Researcher: The target is a DUF1120 domain-containing protein from Pseudomonas, possibly just one domain of it. Its site consists of strands, loops and a little helix.

The target sequence is: MKKLLLASCLAAASTPLIAQAASVDLNVTGRVIPTSCIPAFAGGSDVNLGRIFSSTLAPDRQNDLPQRDISLQITCSAPASVEIAVTDNRGASKVPGLAFNGRSGEELYYGLGSTQGVGIGGFGLLSGLPRADGVPQILLARTLANPSWSVPTNGLITNAPTTYSWGSSLANGPAPARLHTLPMKVAAAIRATSELPPTTDEFDLDGSVTFDVFYL

The starting minibinder, 93 residues long, is: MKKYPPGAEYYYEVMLESVLTEKDYKPAAKPLLVILKEQIKKIKEYPEFREKFKKGYEEAKKAKNLEELYKLLEKLKKYSKELSKEYEKRKKR

The predicted pose of the binder on its target:
Amino acid sequence: MKKLLLASCLAAASTPLIAQAASVDLNVTGRVIPTSCIPAFAGGSDVNLGRIFSSTLAPDRQNDLPQRDISLQITCSAPASVEIAVTDNRGASKVPGLAFNGRSGEELYYGLGSTQGVGIGGFGLLSGLPRADGVPQILLARTLANPSWSVPTNGLITNAPTTYSWGSSLANGPAPARLHTLPMKVAAAIRATSELPPTTDEFDLDGSVTFDVFYL
Amino acid sequence: MKKYPPGAEYYYEVMLESVLTEKDYKPAAKPLLVILKEQIKKIKEYPEFREKFKKGYEEAKKAKNLEELYKLLEKLKKYSKELSKEYEKRKKR
Repeated sequence: MKKLLLASCLAAASTPLIAQAASVDLNVTGRVIPTSCIPAFAGGSDVNLGRIFSSTLAPDRQNDLPQRDISLQITCSAPASVEIAVTDNRGASKVPGLAFNGRSGEELYYGLGSTQGVGIGGFGLLSGLPRADGVPQILLARTLANPSWSVPTNGLITNAPTTYSWGSSLANGPAPARLHTLPMKVAAAIRATSELPPTTDEFDLDGSVTFDVFYL
Repeated sequence: MKKYPPGAEYYYEVMLESVLTEKDYKPAAKPLLVILKEQIKKIKEYPEFREKFKKGYEEAKKAKNLEELYKLLEKLKKYSKELSKEYEKRKKR
């Protein structure tokens, strides 16, 4: 075998089959990745309402707290249109009969936790002027039952099944962008204190929502 | 009867804030026209207010500077609040 291979190499050296001088491969490689969008809140995802002194709370009406500014930022690896849905993680604690931005209806706001099994209040998310790559847009809303876009006028980012996007007009629909910004205000309220259980101790406000981002 | 007051004073307030912060009216001008058109469509049962917002729509098309847009937005915010009060009055009957 080794002697035959050596003889084959000598014989091949005298034949046309090994006349090729040299060759080299060129490899062209890369990776195609999908567009990704990452949501975050400017300044973090925690809204601290601070200390609220019970002496400032009315026993007989809704107690509105100072509003807090938040800004949802959605950063995409390439221009994309997005849609958001907001889910109430404290829905069982939601106090009925609250109003936000002059509007009533439990679908318009979110729970704020409970004390001794009694709901404390609620909070609304008041929409600011959305931006797509720094350019102001109008808020657009739809539902699964009515998937055509509309322009909401209540100024609230409400619970699912309503979802939101933003664009320059209804005709143009959701704007593609690398940076989407939705400024909002958190408008929290405590129920009339006569509706709360008697307490000698402090209690915590505990609201929680999840923002889900969908590609369009 | 609508479930909620039909006023859009919130959007006029948000646009006011944007215009003053950015010191430029042009980015808000087109969104304002869209909001006005939608408000006018939604308030057919309030004809006196509908006419005020229609006039506001024509003013918005003609606005050429920051002061004109600011004054218009203040007026539209006022009209929208008055509309919301009229809604509440009718709701109580």

How do they meet?

Modeller: The binder's opening loop lies against target R103 and E107, helix 1 runs along target L126 to R131, and helix 2 reaches target I138 and V151. All structures and effects on binding here are computed by a structure prediction model, not measured. Each mutant is compared with the template, the best design so far.

Researcher: What does E38P do in helix 2?

Modeller: Predicted affinity decreases sharply. The glutamate rests against target V151, while the mutant cannot be placed reliably on the target. Proline lacks a backbone amide hydrogen and probably disrupts the helix.

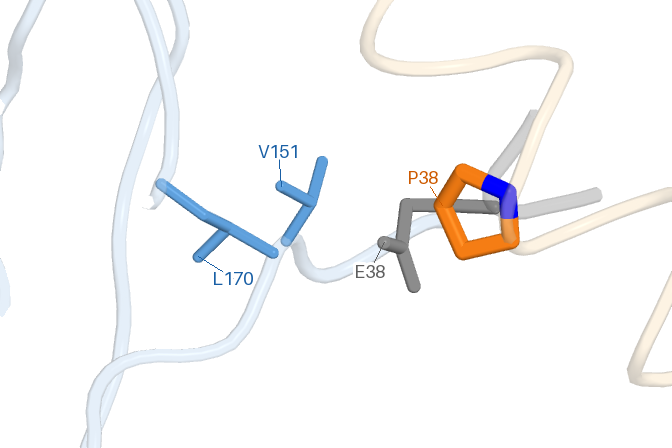
E38P laid onto the earlier pose near target V151 and L170, with the old side chain gray, the new one orange and target residues blue. Each close-up shows one of several predicted models, with close polar atoms joined by dashes; only those that persist from model to model count as bonds in the text.

Researcher: And E17N in helix 1 with P27F in helix 2?

Modeller: The pair comes out far behind in the prediction. Binder E17 has no consistent target partner, and P27 sits against target P136. The mutant's placement is too uncertain to show new contacts, and neither edit can be blamed separately.

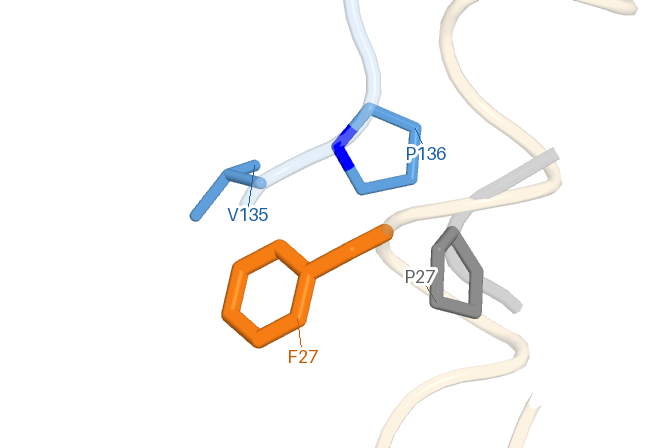
P27F with target V135 and P136.

Researcher: What about S18A in helix 1 with K37E in helix 2?

Modeller: Predicted affinity increases, and both edits enter the template. The serine's hydrogen bond to target R131 gives way to an alanine that grazes target L129. Binder position 37 holds no lasting contact either way. Elsewhere, binder E9 and E17 gain salt bridges to target R103 and K185 respectively, while binder Y4 and A8 lose some packing. The bridges may outweigh those losses, but the two edits' shares are unknown.

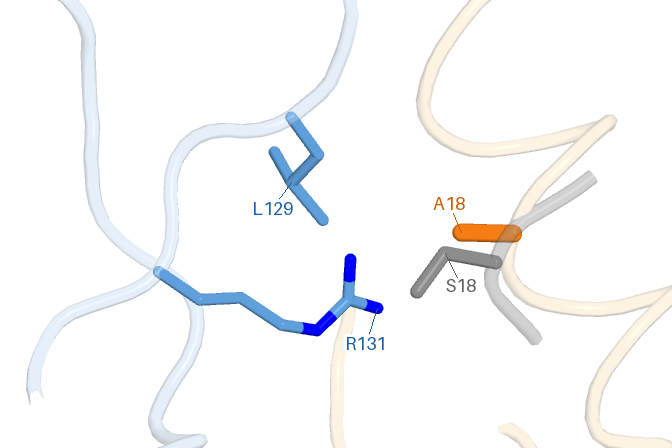
S18A with target L129 and R131.

Researcher: How does V14I fare in helix 1?

Modeller: It falls far behind in the prediction. Both side chains lie against target G128 and L129, although binder E9 loses its bridge to target R103. The local contacts don't explain the drop; perhaps the extra carbon fits poorly so near the target's backbone.

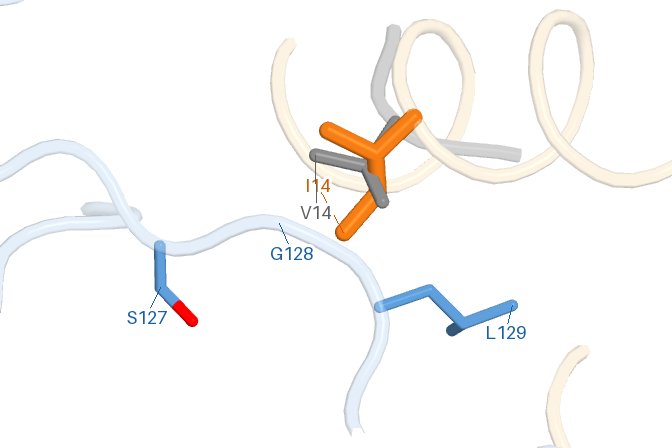
V14I with target S127, G128 and L129.

Researcher: And V19I, in the same helix?

Modeller: This mutant comes out ahead in the prediction and becomes the template. Neither side chain contacts the target consistently. Binder Y4 regains packing on target R103, while binder E9 loses its bridge to that arginine and binder V34 leaves target S169. These shifts offer no clear explanation, though isoleucine may support the helix better.

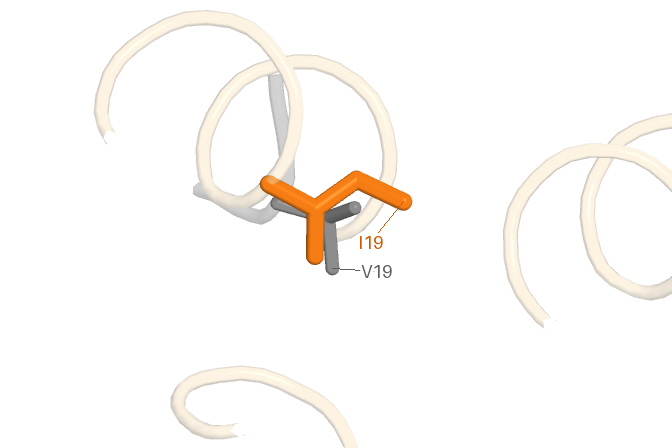
V19I, with no target residue close enough to be drawn.

Researcher: What happens with P31V in helix 2?

Modeller: Predicted affinity decreases. Proline contacts target I138, and valine extends that to target P136 and Q137. Binder A18 and P27 also gain packing. However, binder K3 loses its salt bridge to target E107, and binder Y11 leaves target T153. Closer contact here may come at the expense of the fit elsewhere.

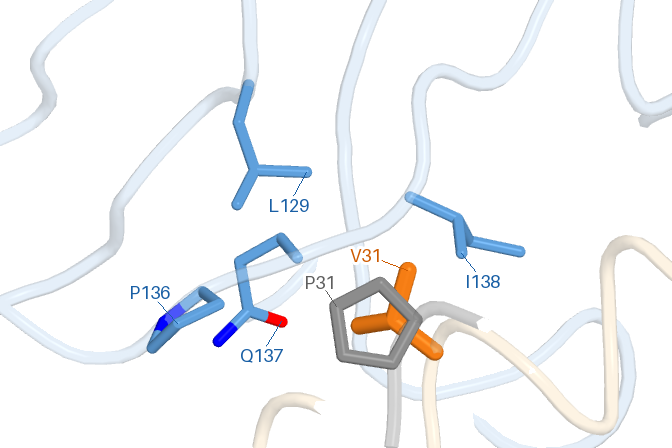
P31V with target L129, P136, Q137 and I138.

Researcher: What about G7N in the opening loop?

Modeller: There is a large decrease in predicted affinity. Both residues only brush target R103 and T153, so contacts don't account for it. The loop may need glycine's small size or backbone freedom.

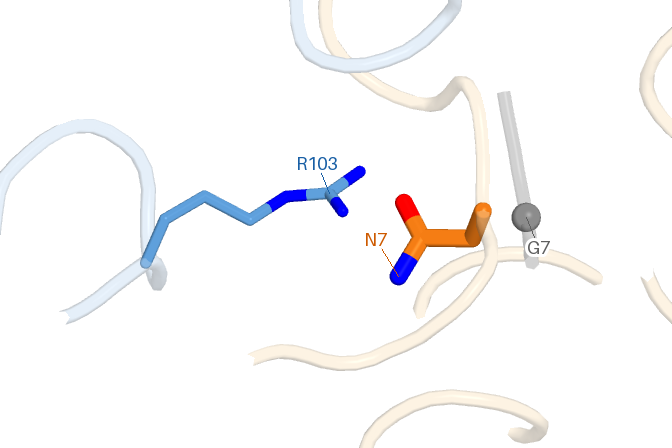
G7N with target R103.

Researcher: And Y4V, in that loop too?

Modeller: It comes out behind in the prediction. Tyrosine lies against target R103 and L108 and hydrogen-bonds to target E107, whereas valine meets target T153 instead. Binder K3 also loses its salt bridge, and binder Y10 its contact with target N101. Short and lacking a hydroxyl, valine probably cannot anchor the loop in the same place.

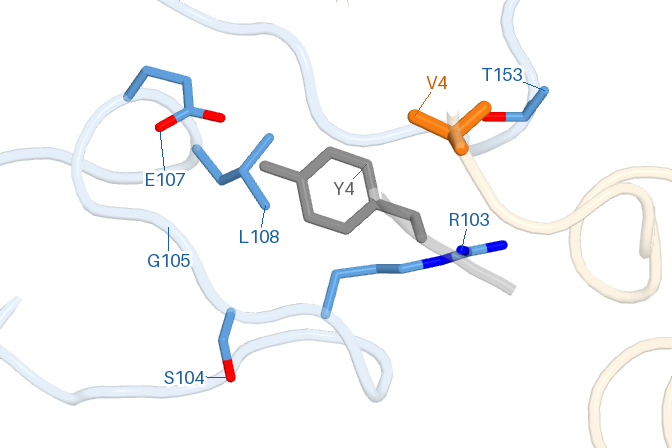
Y4V with target R103, E107, L108 and T153.

Researcher: How do P5N in the loop and E38L in helix 2 do together?

Modeller: Predicted affinity decreases steeply. Binder P5 makes a backbone hydrogen bond to target R103, which asparagine hardly reaches. Leucine keeps the glutamate's contact with target V151 and adds target L170. Binder V34 gains target S169, but binder K3 and Y4 lose target E107 and L108 respectively. A loop loosened by losing proline is plausible, though neither edit is isolated.

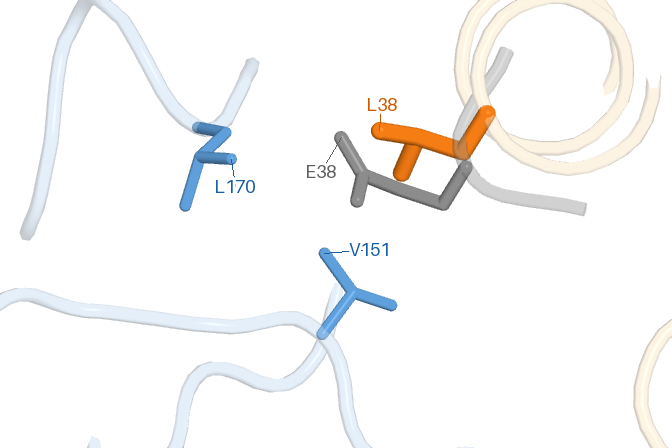
E38L with target V151 and L170.

Researcher: What does Y11L do in helix 1?

Modeller: The prediction puts it far behind. Tyrosine covers target P152, T153 and G155 and hydrogen-bonds to the backbone of target N154. Leucine keeps only T153, and new packing by binder A18 and P31 does not compensate. This target loop seems to suit a long aromatic side chain with a polar tip.

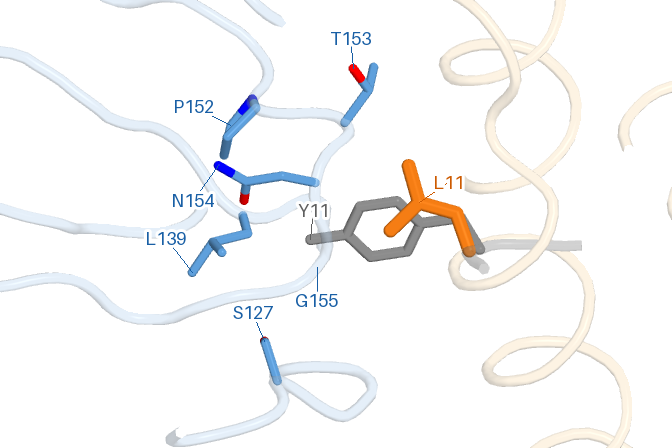
Y11L with target P152, T153, N154 and G155.

Researcher: And Y10V, next to it?

Modeller: Predicted affinity decreases greatly. Tyrosine nestles among target N101, L126, S127 and G155, hydrogen-bonding to the S127 backbone. With valine, no dependable binding arrangement emerges. This suggests the tyrosine is an anchor whose bulk and hydrogen bonding valine cannot replace.

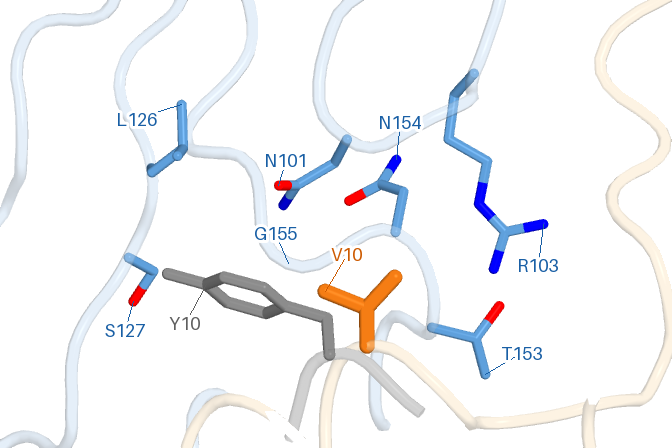
Y10V with target N101, L126, S127 and G155.

Researcher: What about E38A in helix 2?

Modeller: Predicted affinity increases, and the edit joins the template. Alanine keeps the contact with target V151, binder V34 now meets that valine too, and binder E9 regains its bridge to target R103. A small, helix-favoring residue probably suits this nonpolar spot better than a charged one. That fits the result with proline, while leucine's own effect remains unknown.

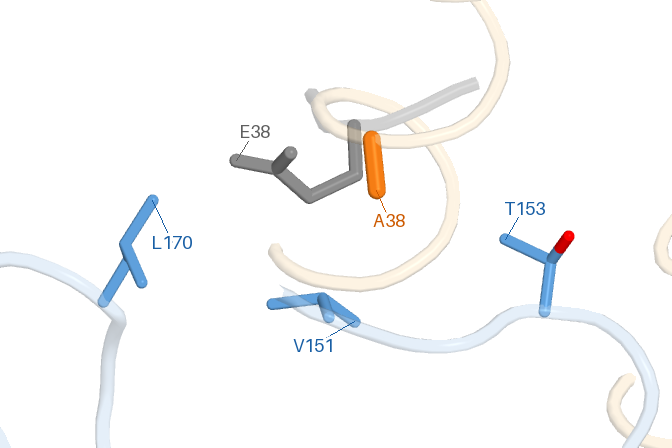
E38A with target V151, T153 and L170.

Researcher: How does G7N fare on this template?

Modeller: Again it comes out far behind in the prediction. Here glycine makes a backbone hydrogen bond to target R103. Asparagine loses it and only skims target T153, and binder E9's bridge disappears. A drop on both templates strengthens the inference that this loop needs glycine.

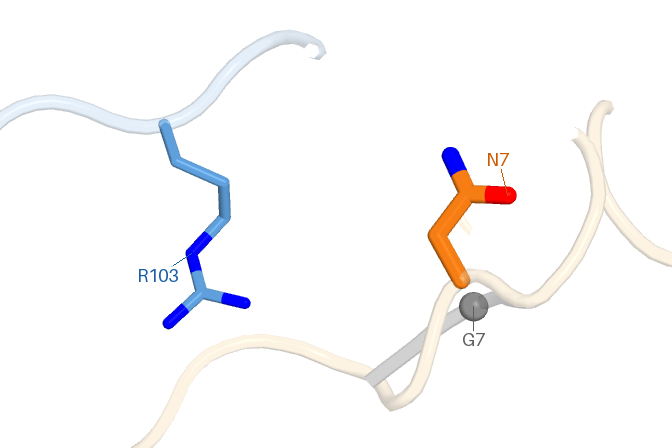
G7N with target R103.

Researcher: And P31V with K71E, which is in helix 4?

Modeller: A large decrease in predicted affinity follows. Valine settles against target P136, Q137 and I138, which proline touches lightly, and binder position 71 has no stable target contact before or after. Binder Y11, A18 and P27 gain contacts, but binder G7 and E9 lose their bonds to target R103, and binder A8 leaves target T153. This resembles the trade with P31V alone, though the larger drop could reflect K71E or the changed template.

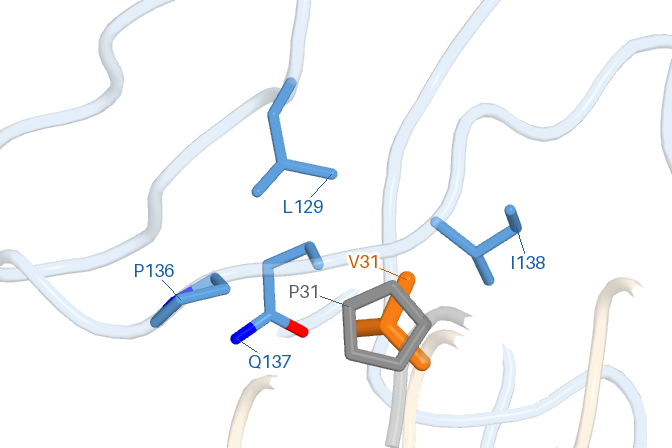
P31V with target L129, P136, Q137 and I138.

Researcher: What does Y11H do in helix 1?

Modeller: It lands far behind in the prediction. Tyrosine's packing against target T153 and G155 is replaced by a hydrogen bond to the backbone of target P152. Binder Y10 trades target N101 for N154, and binder Y4 and A8 lose packing. Together with leucine, this suggests that neither a smaller polar ring nor hydrophobicity alone substitutes for tyrosine.

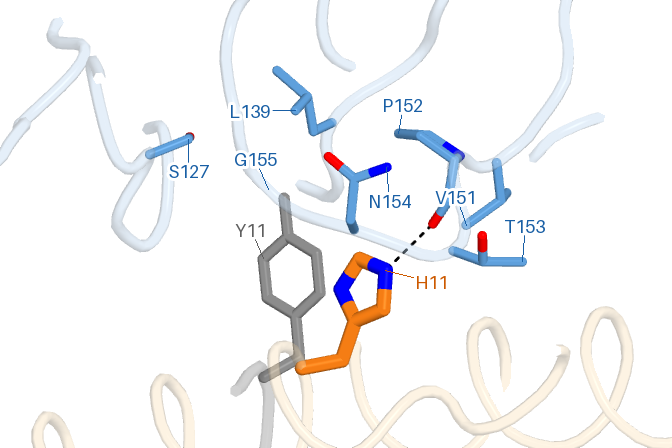
Y11H with target P152, T153, N154 and G155.

Researcher: Which design is best overall?

Modeller: The one carrying S18A, V19I, K37E and E38A. It comes out far ahead of the start in the prediction, with a confidently modelled interface.

Its sequence is: MKKYPPGAEYYYEVMLEAILTEKDYKPAAKPLLVILEAQIKKIKEYPEFREKFKKGYEEAKKAKNLEELYKLLEKLKKYSKELSKEYEKRKKR

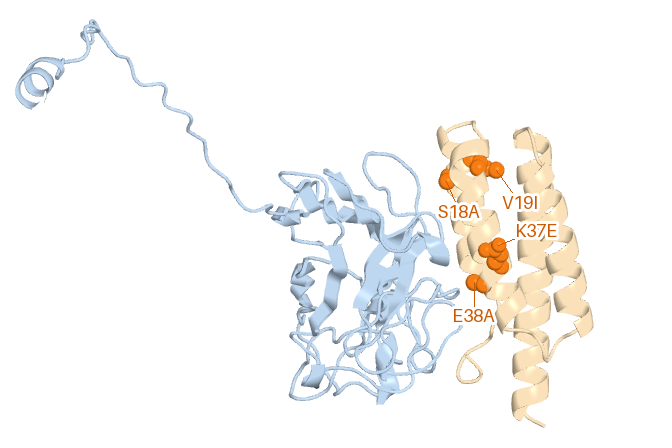
The whole final complex, with the target pale blue, the binder pale orange and side chains that differ from the start as orange spheres.

Researcher: So what does this target want from a binder?

Modeller: The predictions favor tyrosines at binder positions 4, 10 and 11, offering broad rings and hydrogen bonding to the target around E107, S127 and T153 respectively. They favor an opening loop that holds target R103 through the backbone of binder P5 and G7. Binder K3, E9 and E22 supply salt bridges to target E107, R103 and R131, though no edit tests them directly.

Compact side chains are favored elsewhere on the binder: valine at 14 against target G128 and L129, proline at 31 near target I138, and alanine at 38 against target V151. Isoleucine is favored at binder position 19, outside the interface, and A18 and E37 are supported only as a pair.

The predictions argue against shrinking the tyrosines, replacing the loop glycine, enlarging binder V14 or putting proline at binder position 38. They also disfavor extra packing on helix 2 when it comes with lost contacts in the opening loop.